# Designing a minibinder for a rice phytocyanin domain

An arginine on a loop stands out in an otherwise largely hydrophobic and acidic site on our target, the phytocyanin domain of early nodulin-like protein 1 from Oryza sativa subsp. japonica. The binder is a helical miniprotein of 81 residues.

Target sequence: YVFYAGGRDGWVVDPAESFNYWAERNRFQVNDTIVFLHDDEVGGSVLQVTEGDFDTCSTGNPVQRLEDVAAGRSVFRFDRSGPFFFISGDEDRCQKGQKLYIIVMA

Starting binder: MSFLFADDDFPVPPEIKREVVRILERKGFEPANITAALAEAVEAAEAAGLDDDEQADVAIWLFRVYRRYRAARREEEARRQ

Modelled complex:
């Protein structure tokens, strides 16, 4: 199944519905895909990070930078169950709430 | 650790909440153990007859409790410095 992070608002700073609330309304399983629709100008990149770096909004050593399949579209496929942590590539946007974690079911 | 569970009306049966707490306590709330804790809690929920949607709620609730504990530990450490 394919999910659009943040739903209608996309991957933005200060969405109408918080990313945590959006995540709790959805069910994620191994092999599902999450799509980040973002402005490819400022803070558009998406990083997968550790839990520690998620908490500190540290962008310097990500697990990976998500691939853009087209301008403004980053994708990630869940290849295992468990928690995954995503932040903005811009630390200021991350600190303003452009971050999301997902619990993936097997 | 009543503050970890306060004001949480997440739709998880009380018996399953108690099992989640037991699992987290055995694992020591350690980051290295969180994936195993999630799997064990989901297995307990399945054994109790909960469906897939309810099992996901159990996993989400477990992770919320874990995150609250971690945040409380960081605040305590920061106050000592």

That arginine, target R27, pairs with D53 and D57 on the binder's helix 4. Along the same helix, F63 rests against target P83, F85, Y101 and I103, while binder arginines meet target E24, E51 and D55. Binder V42, A56 and A59 surround target M105.

All structures and outcomes here are computed, so each verdict comes from a prediction rather than an assay. Each trial modifies the current lead, initially the starting binder.

## Trial 1: I34A/A59F

What is the predicted binding consequence of I34A/A59F?

Result: Decline, and a large one. The binder can no longer be placed reliably on the target. In the lead, I34 on helix 3 only grazes target P83, while A59 on helix 4 sits against target M105. A phenyl ring may not fit there, although trimming I34 could also matter. Both mutations are discarded.

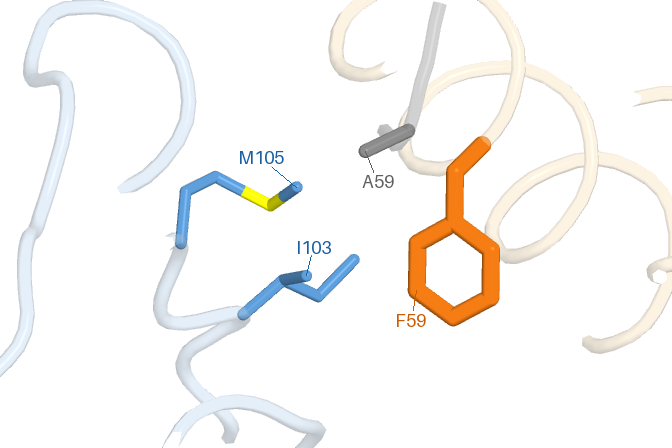
A59F beside target I103 and M105, with the old side chain gray, the new one orange and target residues blue. In every panel, a dashed line is a polar contact in that particular model; the description keeps to bonds found in a majority of the models.

## Trial 2: L4F/T35Q

Is L4F/T35Q expected to strengthen binding?

Result: Yes, slightly, and it becomes the current lead. Position 4 on helix 1 has no lasting target contact before or after. On helix 3, T35 brushes target S81 and P83, and the longer glutamine also skims R80 and G82. Binder I60 gains packing against target R27, but L38 leaves target I103 and D53 loses its salt bridge. These mixed changes do not clearly explain the gain.

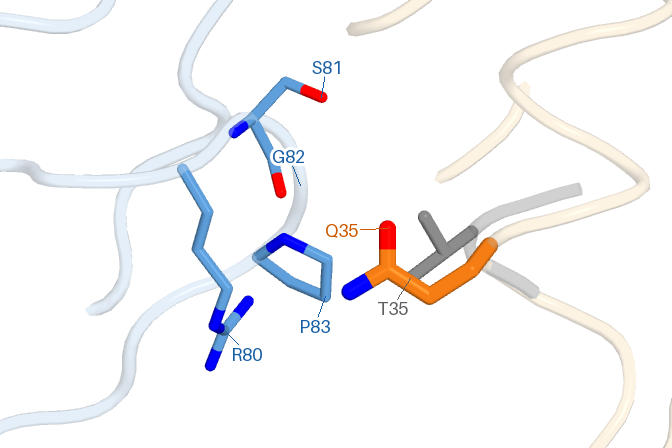
T35Q beside target R80, S81, G82 and P83.

## Trial 3: D57N/F63Y

Would you expect D57N/F63Y to bind more tightly or more loosely than the current lead?

Result: More loosely, in the prediction, so the lead stands. On helix 4, neutral N57 reduces a salt bridge with target R27 to a hydrogen bond. Y63 keeps the ring's packing and hydrogen-bonds to target E51, while binder Y66 loses its own bond to that glutamate. Binder V42 also leaves target M105. Either the lost charge or competition between the tyrosines could contribute.

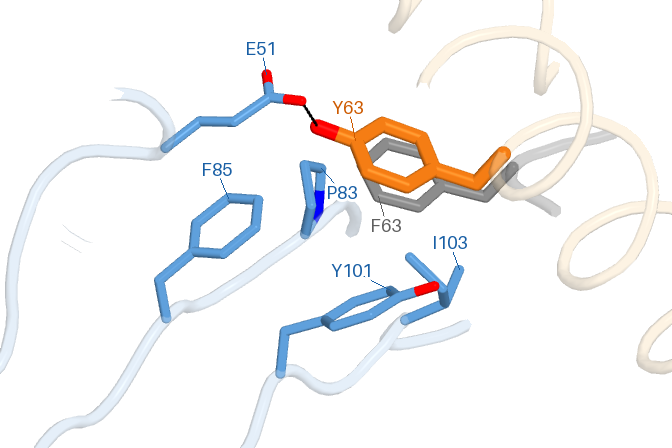
F63Y among target E51, P83, F85, Y101 and I103.

## Trial 4: D53W/A56F

Weaker or stronger: the binder with D53W/A56F?

Result: Weaker, as modelled, and neither mutation is kept. On helix 4, W53 lies against target R27, which D53 scarcely reaches in this lead. F56 retains alanine's contacts with target R27 and M105 and adds F28 and Q29. Binder R70 gains a salt bridge to target E51. The added contacts leave the decline unexplained: touching more of the target need not improve a design.

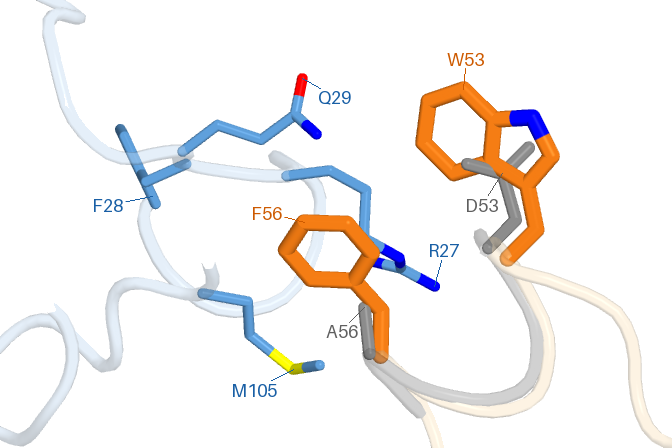
D53W and A56F near target R27, F28, Q29 and M105.

## Trial 5: Q35N/F63M

In which direction do you predict Q35N/F63M shifts affinity?

Result: Upward; predicted affinity rises, making this the current lead. N35 skims the same target residues as glutamine. M63 keeps target P83, Y101 and I103 but gives up F85. Binder I60 moves from target R27 to E24 and I103, and binder D53 regains its salt bridge. Flexible methionine may settle onto these hydrophobic strands better than a rigid ring, though its effect is not isolated.

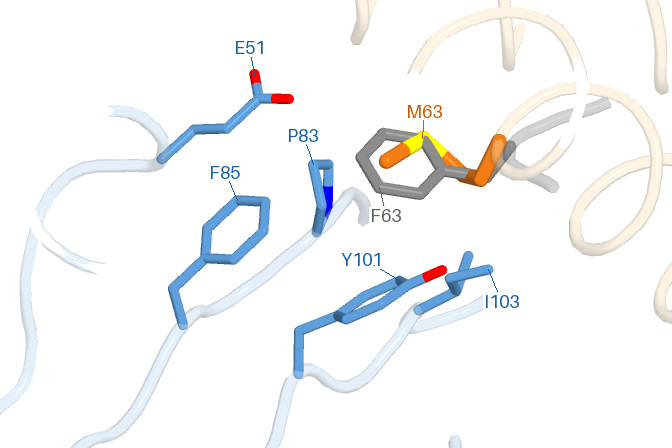
F63M among target E51, P83, F85, Y101 and I103.

## Trial 6: N35Y/M63F

Which word describes the computed effect of N35Y/M63F on binding?

Result: Decline, by a wide margin, so the lead stays. Y35 turns a glancing contact into a hydrogen bond with target R80 and packing against P83, and F63 recovers target F85. However, binder D53 and A56 lose their interactions with target R27, and binder I60 shifts from target E24 back to R27. This partly reverses trial 5, consistent with a preference for M63, although bulk at 35 may also cost.

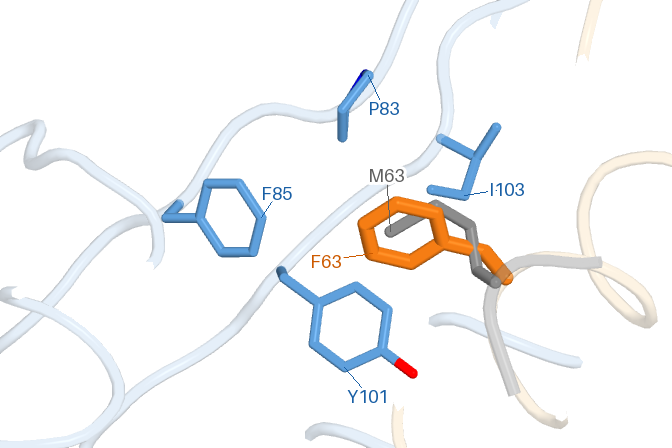
M63F against target P83, F85, Y101 and I103.

## Trial 7: N35M/Q55W

Does N35M/Q55W strengthen binding?

Result: No, predicted binding gets far weaker, and the pair is dropped. In the lead, N35 lightly touches target R80 through P83, and Q55 on helix 4 just reaches target M105. Larger hydrophobic side chains may suit these edge positions poorly, but the variant has no dependable bound structure to show why.

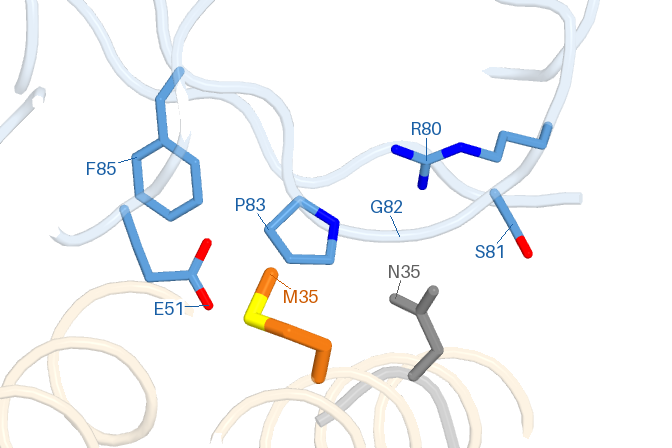
N35M near target E51, R80 through P83, and F85.

## Trial 8: P31K/D53Y

Can you tell whether P31K/D53Y binds more tightly or more loosely than the current lead?

Result: Far more loosely, by prediction, so neither is retained. On helix 3, P31 grazes target E51, and lysine merely brushes E51 and G52. Y53 trades the salt bridge with target R27 for packing, and binder I60 loses target I103. Both aromatics tried at 53 accompany declines, but replacing a conformationally restricted proline could matter too.

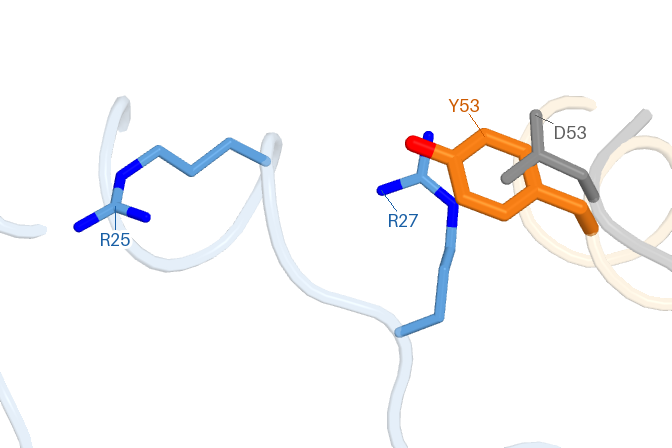
D53Y beside target R25 and R27.

## Trial 9: E19R/A72L

Is binding weaker or stronger with E19R/A72L?

Result: Slightly stronger, as computed, and this becomes the current lead. Neither position 19 on helix 2 nor 72 on helix 4 holds a target contact before or after, so contacts do not explain it. An indirect effect on the binder's charge or packing is possible.

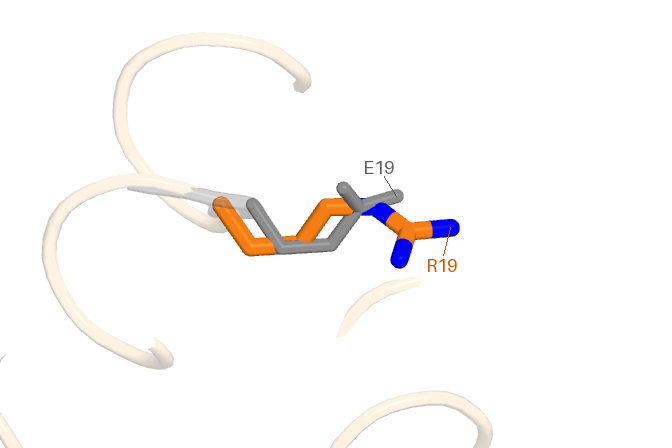
E19R, with no target residue close enough to draw.

## Trial 10: A59Y/I60N

Which way does A59Y/I60N move affinity?

Result: Downward; expected affinity drops sharply, and the lead is unchanged. No trustworthy binding arrangement emerges. In the lead, A59 meets target M105, and neighboring I60 covers target E24 and I103. As in trial 1, a ring at 59 may crowd the methionine, while polar asparagine is probably a poor substitute against I103.

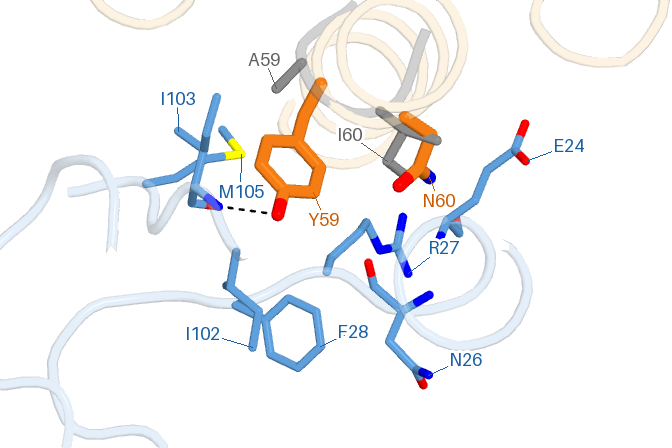
A59Y/I60N near target E24, R27, I103 and M105, with the old binder laid onto the new pose.

## Trial 11: F5I/V65L

What does F5I/V65L do to modelled binding?

Result: Decline, so both are set aside. Positions 5 on helix 1 and 65 on helix 4 make no persistent target contact in either design. The interface offers no explanation, though reshaping hydrophobic side chains could disturb the binder's own fold.

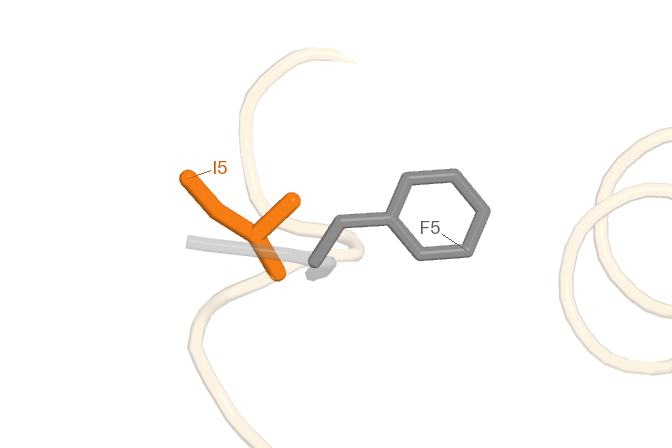
F5I, with no target residue near enough to show.

## Trial 12: V42Y/R64N

Does V42Y/R64N tighten the binder's hold on the target?

Result: No, computed binding is much weaker, and the lead remains. The variant's placement is uncertain. In the lead, V42 on helix 3 touches target M105, and R64 on helix 4 forms a salt bridge with target E24. Tyrosine may be too large, and short, neutral asparagine cannot replace the charge pair. Either could be responsible.

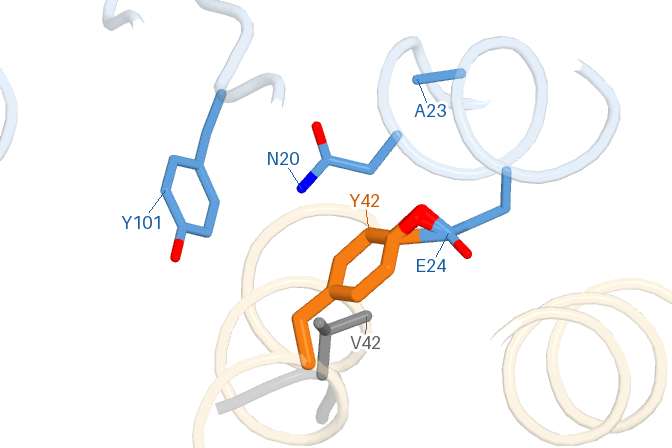
V42Y with target N20, A23, E24 and Y101, the old binder overlaid on the new pose.

## Trial 13: M63Y/V65L

Would you say M63Y/V65L binds more tightly or more loosely than the current lead?

Result: Much more loosely, as predicted, so it is discarded. Y63 adds packing with target F85 and a hydrogen bond to E51. As in trial 6, binder I60 shifts from target E24 to R27, and binder D53 loses its salt bridge. Binder R67 also leaves target F54. A ring at 63 again appears unfavorable, but V65L, still without steady target contact, also features in trial 11's decline.

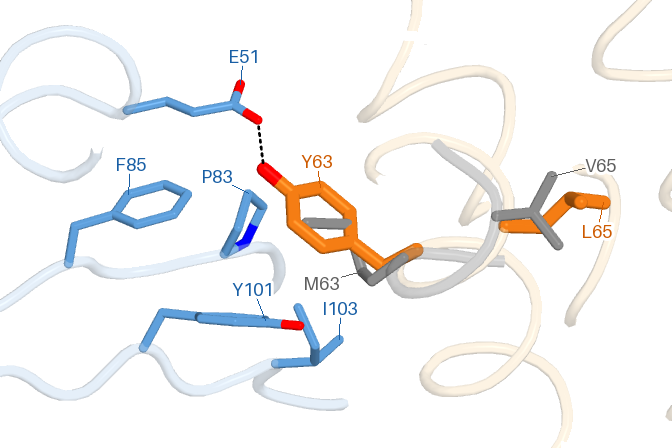
M63Y/V65L with target E51, P83, F85, Y101 and I103.

## Trial 14: D53Q/A56Y

Weaker or stronger: the D53Q/A56Y variant?

Result: Neither; predicted binding is about the same, and the lead is kept. Y56 retains target R27 and M105, adds packing with N26 and I103, and hydrogen-bonds to the target backbone at A23 and N26. Binder D52 also engages target R27. These gains may offset the loss of the salt bridges from binder positions 53 and 57, and of I60's contact with target I103.

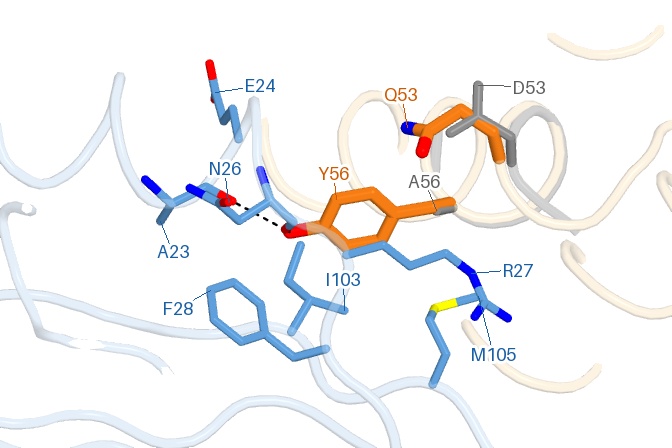
D53Q/A56Y near target A23, N26, R27, I103 and M105.

## Trial 15: L38Q/R70K

In which direction should L38Q/R70K shift affinity?

Result: Downward; predicted affinity falls steeply, and neither is adopted. L38 on helix 3 rests on target P83, whereas polar glutamine only skims G82, P83 and I103. On helix 4, K70 preserves arginine's salt bridges with target E51 and D55 but loses its packing against E51. Lost packing at either position may explain the drop.

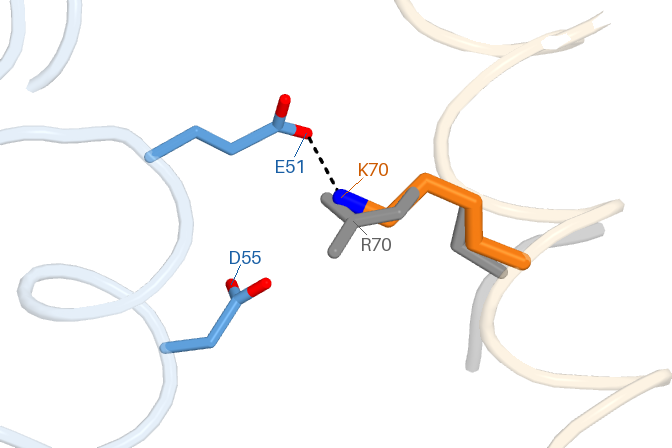
R70K beside target E51 and D55.

## The resulting design

The best design overall is the lead from trial 9, carrying L4F/E19R/T35N/F63M/A72L relative to the start. It is predicted to bind far better than the starting binder, with a confidently modelled interface.

Final binder: MSFFFADDDFPVPPEIKRRVVRILERKGFEPANINAALAEAVEAAEAAGLDDDEQADVAIWLMRVYRRYRALRREEEARRQ

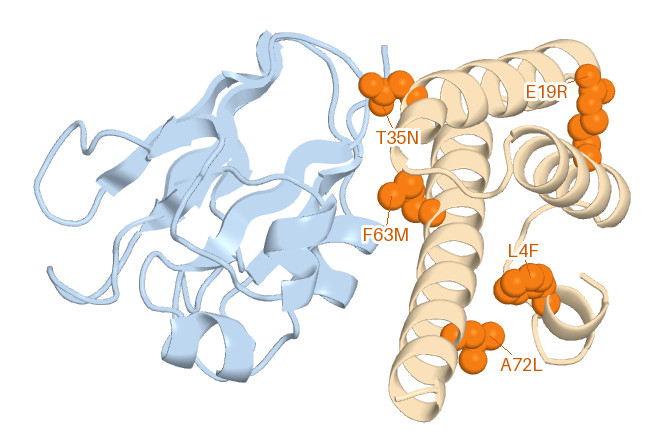
The final complex, with the target pale blue, the binder pale orange and side chains that differ from the start as orange spheres.

## What this target wants from a binder

The predictions favor a hydrophobic center carried by helix 4 and supported by helix 3. Flexible M63 covers target P83, Y101 and I103, aliphatic L38 and I60 meet target P83 and I103 respectively, and compact V42 and A59 flank target M105.

Around that center, they favor complementary polar groups: binder R64 for target E24, binder Y66 for target E51, and binder R67, R70 and R74 for the acidic patch at target E51 and D55. Binder D53 and D57 suit target R27, although a variant with Q53 and Y56 does about as well without those salt bridges.

The predictions discourage aromatic rings at binder positions 42, 53, 59 and 63, polar replacements at 38 and 60, large hydrophobic residues at 35 and 55, and losing the charge at 64. Because the mutations come in pairs, each preference is an inference, and extra contacts alone are no guarantee of better predicted binding.